Side-chain requirements for a nanobody against a Campylobacter Tram-like protein

A surface built from helices, strands and loops poses a mixed chemical problem: a binder must cover nonpolar side chains while replacing the hydrogen bonds that nearby polar groups make with water. The site considered here, on a Tram-like protein from Campylobacter, is such a surface, and the binder is a 121-residue nanobody. All structures and effects described are computed, and none is measured.

Target sequence, possibly a single domain of the protein: MIKILEQTIKALKLNLKPYDLSMLTRKKSYICAKDQNNILFMYTGKTKFLMKDALFLENLAQQININNKYFFSMASLCSKAKNHLEMKGFNIYVAL

Starting nanobody: EVQLVESGGRLVRTGGSLRLSCAASGFTVSDYNMGWFRQAPGKEREVVAAIFPIIGYTWHADFVKGRFTISRDNAKNTVYLQMNSLKPEDTAVYYCAAREFLSRSDGPWYWGQGTQVTVSS

A model of the two together, with the target as the first chain:
């Protein structure tokens, strides 16, 4: 998992450091990296990313409160969830 | 220009094995999200497996759990689908597909012409 995070950071042309989410959530399907102005969340779960997951991610991002937000879903991403996160300022990338 | 050519589809018996190949040109397979999709008559096309750029992390649909394996040979610019323990329900046209890594969520897929897999009782 750490190698896919590093690959994604490089592809975005960013210089982010891994950020441990364990103090904010018990979910293990997310990995994160950030710097002062940018934050990247990656969804590593195998099930489709749904609206409920978008609401969870939005809440998580608000607690960290970083301006430039990136989200990469490795699983399929439903249209409602995509549209919601885009409205909330996430830069959305998908594998599937 | 991007081109994908599938091969290897044929008639096999239930319980048999088959390996599909997807030869790519016009791009490097290790830089793209590469996938296998299938479409049976009267059904929607569905994703079977995917392999992601660079380190080659893989994803497989639950309905092929433990039976199908996607792989990549970067030297040959080719992606494979190893299909084991085949069932009549696996009968479909199988398509290779590619999407650029870090596409915005509406980025295009490029498709091959498909290869027919038929699994007999």
């Amino acid at each position: 998992m750490i190698k896919i995070l590093e690959q994604t950071i490089k592809a975005l042309k960013l210089n982010l450091k891994p950020y441990d989410l364990s103090m904010l959530t018990r979910k293990k399907s997310y990995i994160c990296a950030k710097d002062q102005n940018n934050i990247l969340f990656m969804y590593t779960g195998k099930t489709k990313f749904l609206m409920k997951d978008a609401l969870f991610l939005e809440n998580l991002a608000q607690q960290i409160n970083i301006n430039n937000k990136y989200f990469f879903s490795m699983a399929s991403l439903c249209s409602k969830a995509k549209n919601h996160l885009e409205m909330k300022g996430f830069n959305i990338y998908v594998a599937l | 220009e991007v081109q994908l050519v599938e091969s290897g589809g044929r008639l096999v018996r239930t319980g048999g094995s088959l390996r599909l190949s997807c030869a790519a040109s016009g791009f490097t397979v290790s830089d793209y999200n590469m996938g296998w999709f299938r479409q049976a008559p009267g059904k929607e096309r569905e994703v079977v497996a995917a392999i992601f750029p660079i380190i080659g992390y893989t994803w497989h649909a639950d309905f092929v759990k433990g039976r199908f394996t996607i792989s990549r040979d970067n030297a040959k610019n080719t992606v494979y689908l190893q299909m084991n323990s085949l069932k009549p329900e696996d009968t479909a046209v199988y398509y290779c597909a590619a999407r650029e890594f870090l596409s915005r969520s509406d980025g295009p897929w490029y498709w091959g012409q498909g290869t027919q897999v038929t699994v007999s009782s």

Numbering is sequential along each chain and follows no antibody scheme. Each step mutates the parent, meaning the best nanobody so far, within its binding loops CDR1, CDR2 and CDR3.

In step 1, leucine 102 to valine, when introduced into the starting binder, improves predicted binding. The starting design has no reliable placement on the target, whereas Val102 in CDR3 settles against target Thr8, Ala11, Leu12 and Tyr93. A shorter, branched side chain may fit better between helix and strand, although there are no earlier contacts to compare. Val102 is carried forward.

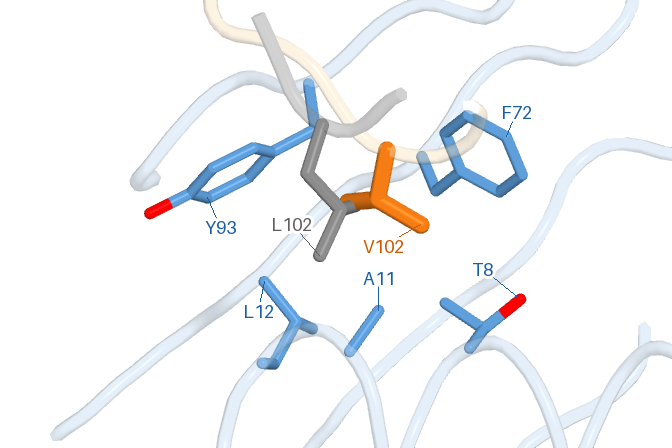
Leucine 102 (gray) to valine (orange), with target Thr8, Ala11, Leu12, Phe72 and Tyr93 in blue. Each close-up shows one of several predicted models, with close polar atoms joined by dashes; the discussion ignores those that don't recur across predictions.

In step 2, the binder bearing asparagine 33 to lysine, isoleucine 54 to asparagine, tryptophan 59 to threonine and arginine 104 to leucine is predicted to engage the target far less tightly than the parent does. In the parent, Asn33 and Trp59 hydrogen-bond to the target backbone at Ala95 and Lys46, respectively, Ile54 rests on target Gln7, and Arg104 bonds to target Tyr93. The variant cannot be placed reliably, and no single mutation can be blamed. The parent stays.

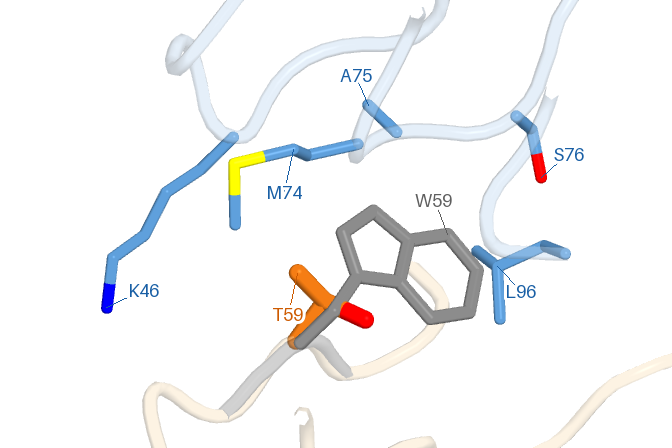
Tryptophan 59 to threonine, overlaid on the parent's pose, with target Lys46, Ala75 and Leu96.

After phenylalanine 52 to tyrosine in step 3, the binder is expected to lose affinity relative to the parent. The CDR2 ring keeps target Met74 and Ala95 but trades Leu96 for Phe72. Elsewhere, binder Ile55 gains target Ile4 and binder Val102 leaves target Thr8. Accommodating the hydroxyl may shift the ring unfavorably in this version of the loop. Phe52 stays.

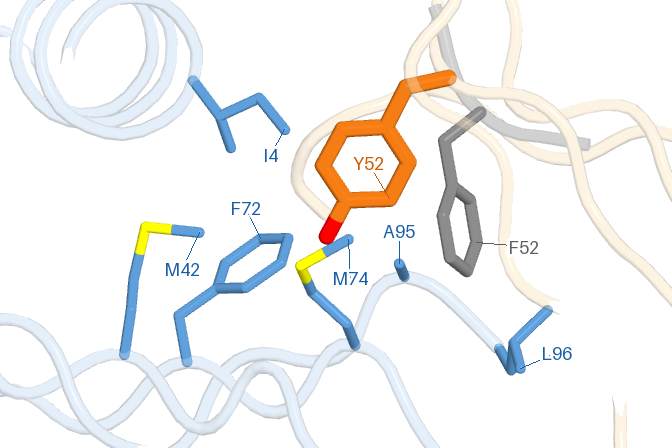
Phenylalanine 52 to tyrosine, with target Phe72, Met74, Ala95 and Leu96.

In step 4, according to the model, phenylalanine 101 to valine likely diminishes binding greatly. The parent's ring spans target Ile4, Gln7, Thr8 and Phe72. Valine is probably too small to bridge this patch, and the variant, which finds no settled orientation, is dropped.

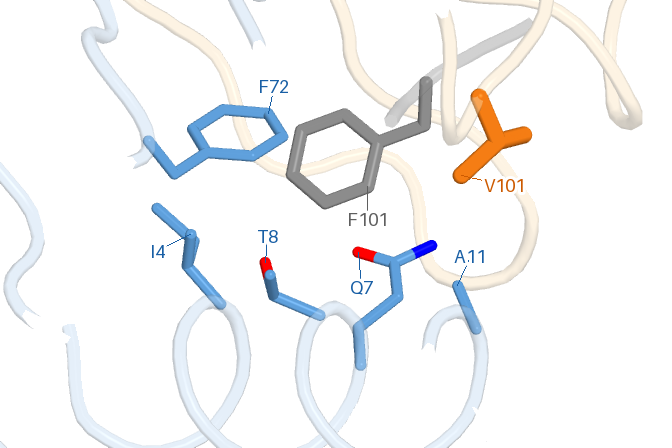
Phenylalanine 101 to valine, with target Ile4, Gln7, Thr8 and Phe72.

In step 5, phenylalanine 52 to valine with serine 103 to isoleucine sharply lowers predicted binding. The parent's Phe52 covers target Met74, Ala95 and Leu96, while Ser103 pairs backbone to backbone with target Val94. Loss of the ring, crowding of that pairing, or both could explain why no well-defined complex remains. Neither mutation is kept.

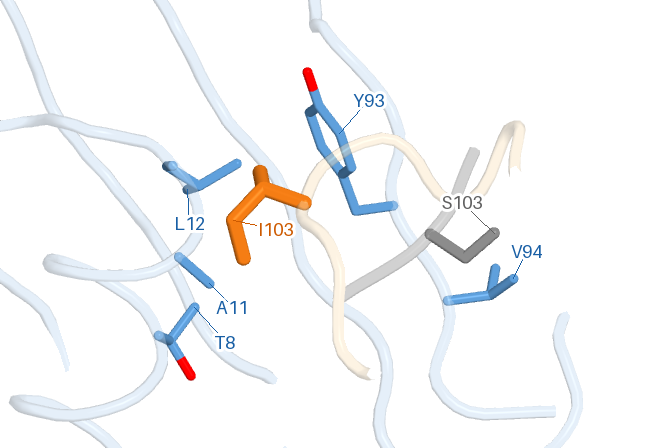
Serine 103 to isoleucine, overlaid on the parent's pose, with target Tyr93 and Val94.

When introduced together in step 6, asparagine 33 to proline, alanine 50 to glutamine, phenylalanine 52 to isoleucine and phenylalanine 101 to glycine severely impair modelled binding. The set removes both aromatic rings and the side chain that bonds to target Ala95, and adds bulk where binder Ala50 grazes target Leu96. Any of these could unsettle the complex, whose geometry becomes uncertain. The set is discarded.

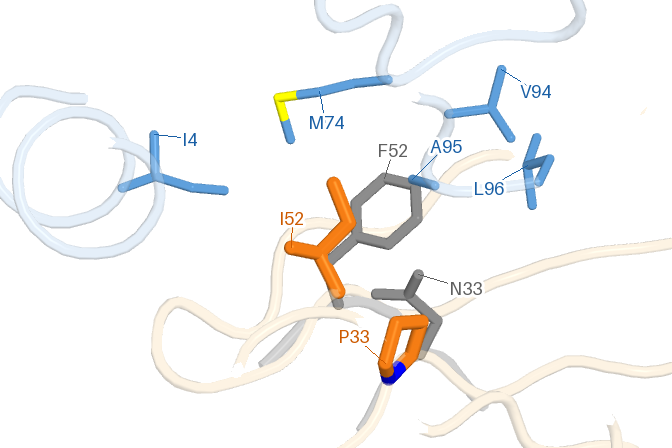
Phenylalanine 52 to isoleucine and asparagine 33 to proline, overlaid on the parent's pose, with target Met74, Ala95 and Leu96.

In step 7, the binder bearing serine 103 to asparagine is computed to engage the target far less tightly than the parent does. It also loses its defined placement. The parent's bond to target Val94 uses only backbone atoms, so the side chain presumably matters indirectly, through its size or the loop shape it favors. Ser103 stays.

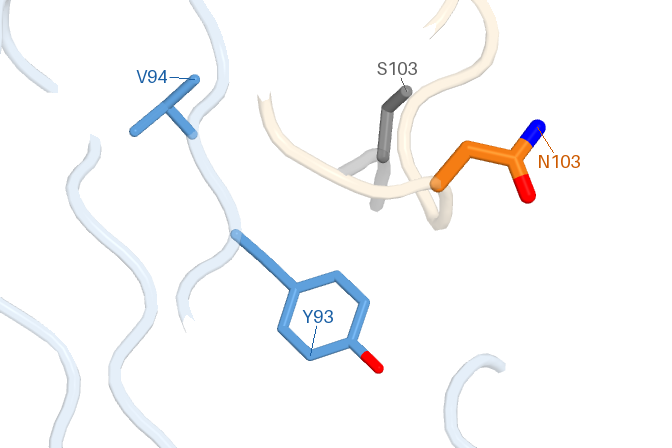
Serine 103 to asparagine, with target Tyr93 and Val94.

After arginine 104 to serine in step 8, the binder is expected to show a large loss in affinity. Arg104 lies along target Tyr93 and hydrogen-bonds to it. Serine probably lacks the reach for either role, and no dependable arrangement emerges. Arg104 is retained.

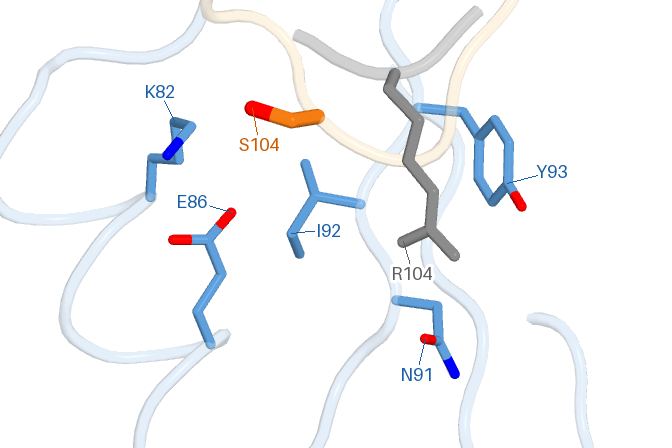
Arginine 104 to serine, with target Lys82, Glu86 and Tyr93.

In step 9, the model suggests that arginine 99 to proline greatly diminishes binding. Arg99 hydrogen-bonds to the backbone of Leu96, the last residue of the target chain shown. Proline cannot donate a hydrogen bond and may also distort the base of CDR3. The variant has no clear binding mode and is dropped.

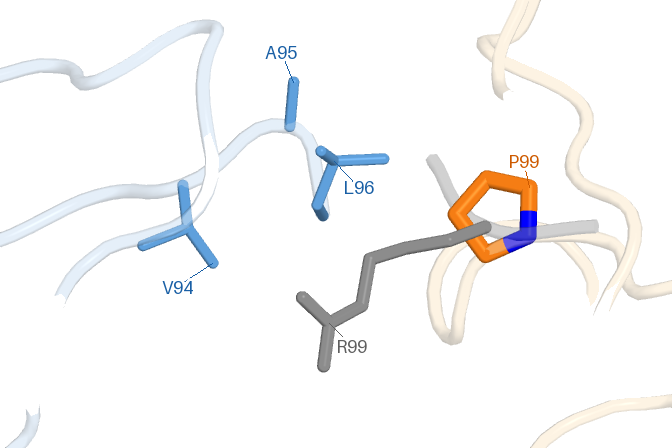
Arginine 99 to proline, overlaid on the parent's pose, with target Val94, Ala95 and Leu96.

In step 10, threonine 58 to asparagine lowers predicted binding. Thr58 only brushes target Lys46, yet the variant's position on the target becomes uncertain. The contacts do not explain this result. Thr58 stays.

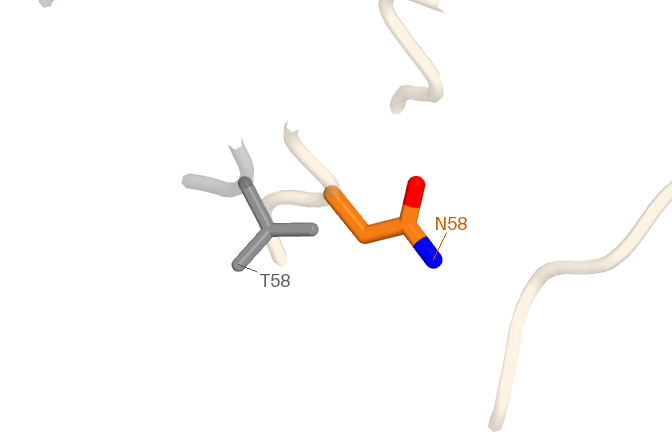
Threonine 58 to asparagine, with no target residue near enough to draw.

When introduced together in step 11, phenylalanine 52 to tyrosine, proline 53 to alanine, isoleucine 54 to glutamate and tyrosine 57 to arginine improve predicted binding. Tyr52 now hydrogen-bonds to the backbone of target Met74 and lies against Met74 and Leu96. Ala53 gives up proline's faint contact with target Gln7, while Glu54 rests on Gln7 as isoleucine did. Arg57 keeps the bond to the target's Thr44 backbone but loses tyrosine's packing against Met1 and Met74. Elsewhere, binder Ile55 gains target Ile4, binder Phe101 loses it, and binder Trp59 leaves target Ala75.

Because Tyr52 alone is unfavorable in step 3, the neighboring changes may let its hydroxyl find a partner, although no mutation can be credited individually. All four are carried forward.

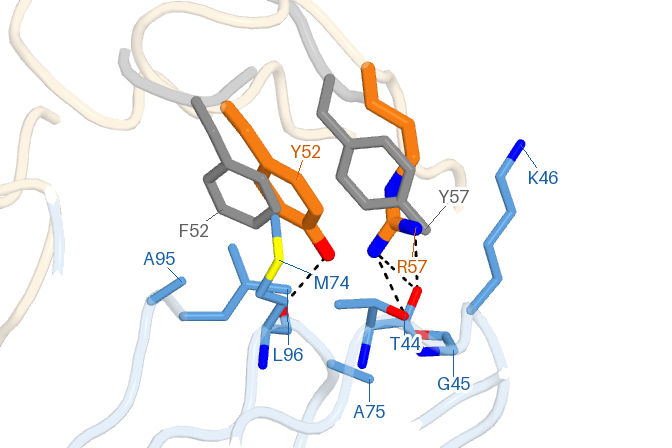
Tyrosine 57 to arginine and phenylalanine 52 to tyrosine, with target Thr44, Met74 and Leu96.

In step 12, the binder bearing arginine 57 to tyrosine and serine 105 to tryptophan is predicted to engage the target more tightly than the parent does. The restored Tyr57 bonds to the target backbone at Met1 instead of Thr44 and contacts Met1 and Ile4. Where Ser105 meets target Lys82 and Val94, Trp105 spreads over Leu77, Ser79 and Lys82. Binder Phe101 also regains target Ile4. Both new aromatic side chains plausibly bury more surface, and both are kept.

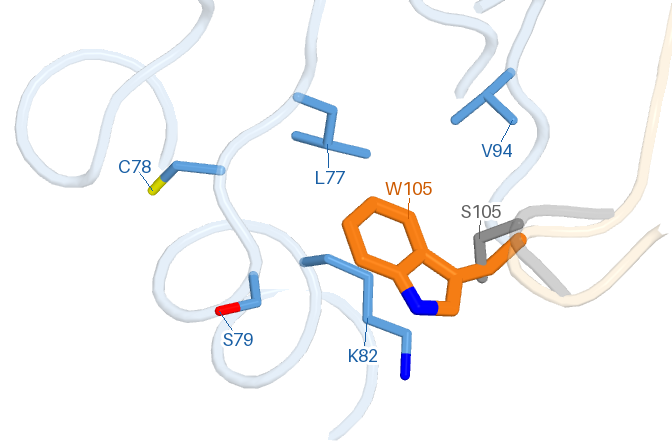
Serine 105 to tryptophan, with target Leu77, Ser79, Lys82 and Val94.

After arginine 99 to isoleucine in step 13, the binder is expected to show a steep loss in affinity. Isoleucine cannot reproduce arginine's bond to the target's Leu96 backbone, and the complex is no longer well defined. Together with step 9, this suggests a need for a long, positively charged hydrogen-bond donor. Arg99 stays.

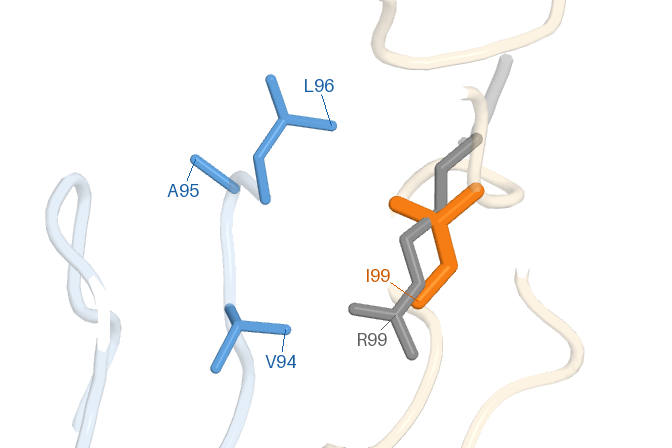
Arginine 99 to isoleucine, with target Val94, Ala95 and Leu96.

In step 14, the model indicates that serine 103 to asparagine, now in the newer parent, likely diminishes binding greatly. The backbone bond to target Val94 survives, but the surrounding packing shifts. Binder Tyr52 trades target Leu96 for Ile4, binder Phe101 trades target Ile4 for Ala11, binder Val102 loses target Thr8, and binder Tyr57 gains target Met74. The larger residue may reseat the loops, although these shifts do not clearly account for so large a loss. Ser103 is retained.

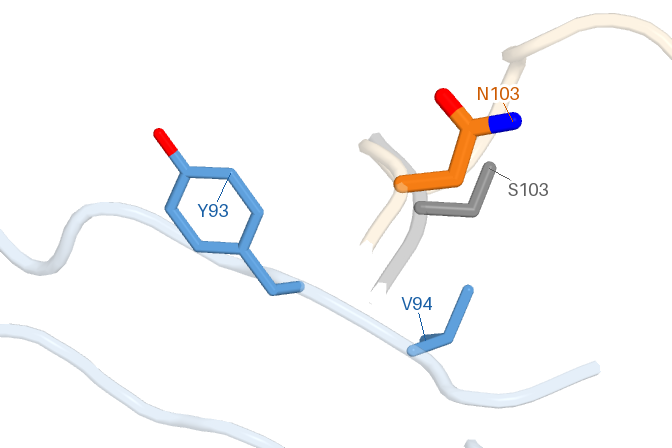
Serine 103 to asparagine, beside target Tyr93 and Val94.

In step 15, asparagine 33 to threonine raises computed binding. Thr33 in CDR1 preserves the hydrogen bond to the target's Ala95 backbone and adds packing against that residue, probably because it carries a methyl group beside its hydroxyl. Binder Ala53 and Tyr57 gain target Ile4 and Met74, respectively, and binder Glu54 exchanges packing against target Gln7 for a hydrogen bond from its own backbone. Binder Tyr52 loses target Leu96, and binder Phe101 loses target Thr8. Thr33 is carried forward.

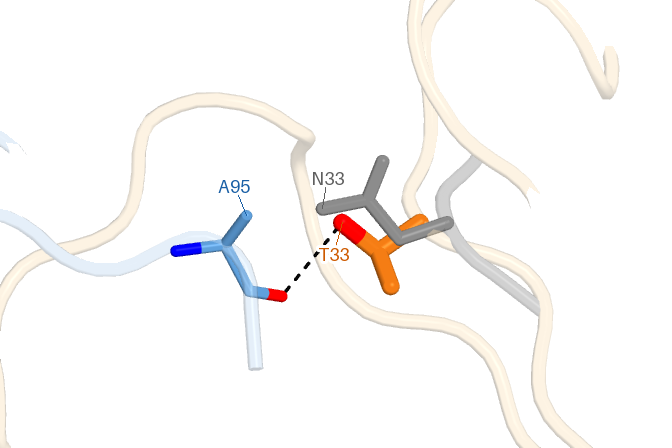
Asparagine 33 to threonine, with target Ala95.

When introduced together in step 16, serine 30 to threonine, threonine 58 to tyrosine, phenylalanine 101 to lysine and serine 103 to threonine severely impair predicted binding. Lys101 only skims the largely nonpolar patch where phenylalanine covers target Ile4, Gln7, Phe72 and Ala95. Tyr58 loses the parent's backbone bond to target Lys46, Thr30 loses a faint contact with target Gln7, and Thr103 still pairs with target Val94. CDR2 also sheds contacts with target Lys3, Ile4 and Gln7. Step 4 makes the missing ring a plausible cause, but it is not isolated here. The parent stays.

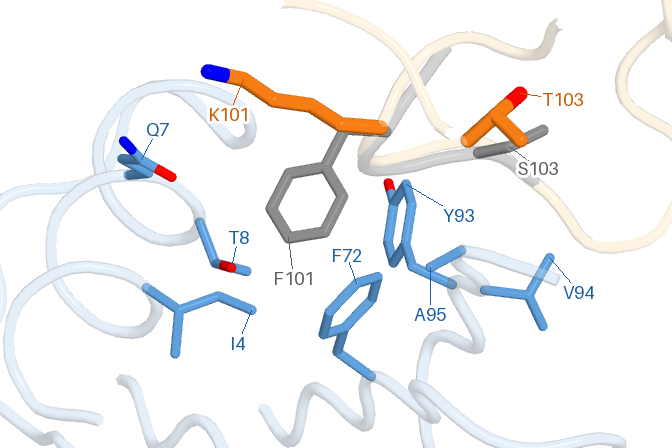
Phenylalanine 101 to lysine and serine 103 to threonine, with target Ile4, Gln7, Phe72 and Val94.

In step 17, the binder bearing serine 30 to aspartate and arginine 99 to glycine is predicted to engage the target far less tightly than the parent does. Ser30 makes only glancing contact with target Gln7, whereas Arg99 bonds to target Leu96. Given steps 9 and 13, loss of arginine is the likelier reason that the variant lacks a credible placement, though aspartate may contribute. Neither is kept.

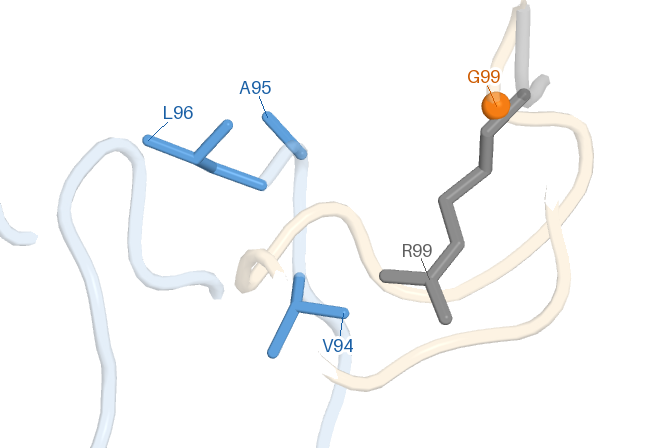
Arginine 99 to glycine, overlaid on the parent's pose, with target Val94, Ala95 and Leu96.

After tryptophan 105 to leucine in step 18, the binder is expected to lose affinity. Leu105 contacts target Lys82 and Val94, as serine did, and misses Leu77 and Ser79. Binder Ala50 gains target Leu96, but binder Ile55 and Tyr57 lose target Lys3 and Ile4, respectively, and binder Thr58 loses its bond to target Lys46. The breadth of the indole thus appears to matter beyond simple hydrophobicity. Trp105 stays.

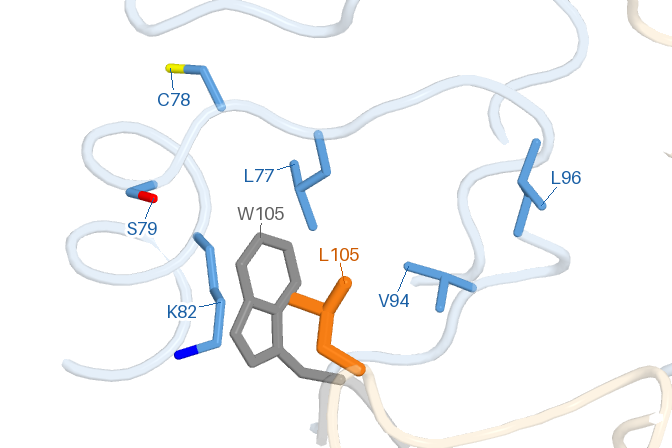
Tryptophan 105 to leucine, with target Leu77, Ser79, Lys82 and Val94.

The best design overall comes from step 15. It differs from the start by Thr33, Tyr52, Ala53, Glu54, Val102 and Trp105, has a confidently modelled interface, and is predicted to bind far better than the starting nanobody.

Final nanobody: EVQLVESGGRLVRTGGSLRLSCAASGFTVSDYTMGWFRQAPGKEREVVAAIYAEIGYTWHADFVKGRFTISRDNAKNTVYLQMNSLKPEDTAVYYCAAREFVSRWDGPWYWGQGTQVTVSS

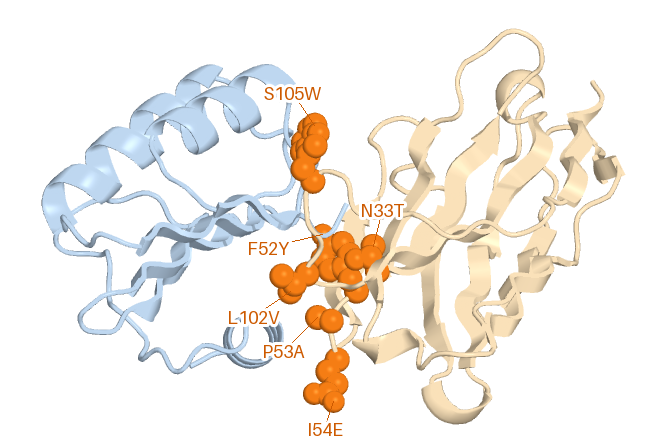
The final complex, with the target in pale blue, the binder in pale orange and the side chains that differ from the start as orange spheres.

Against this target, the predictions favor a binder that hydrogen-bonds to the backbone of target Val94, Ala95 and Leu96 and surrounds those bonds with nonpolar packing. On the binder, this means a small serine at 103, threonine in preference to asparagine at 33, and arginine at 99. For packing, they favor an aromatic ring at 101 over target Ile4 and Phe72, a compact valine at 102 between helix and strand, a long arginine at 104 along target Tyr93, and a broad tryptophan at 105 over target Leu77, Ser79 and Lys82. In CDR2, Tyr52, Tyr57 and Trp59 combine aromatic surface with bonds to the target backbone at Met74, Thr44 and Lys46, respectively. Their individual benefits are not isolated, and Tyr52 is favored only alongside changes to its neighbors.

The predictions disfavor replacing binder Arg99, shortening Arg104, removing the rings at 101 or 105, and placing asparagine at 58. They also disfavor enlarging Ser103, even when its backbone hydrogen bond survives.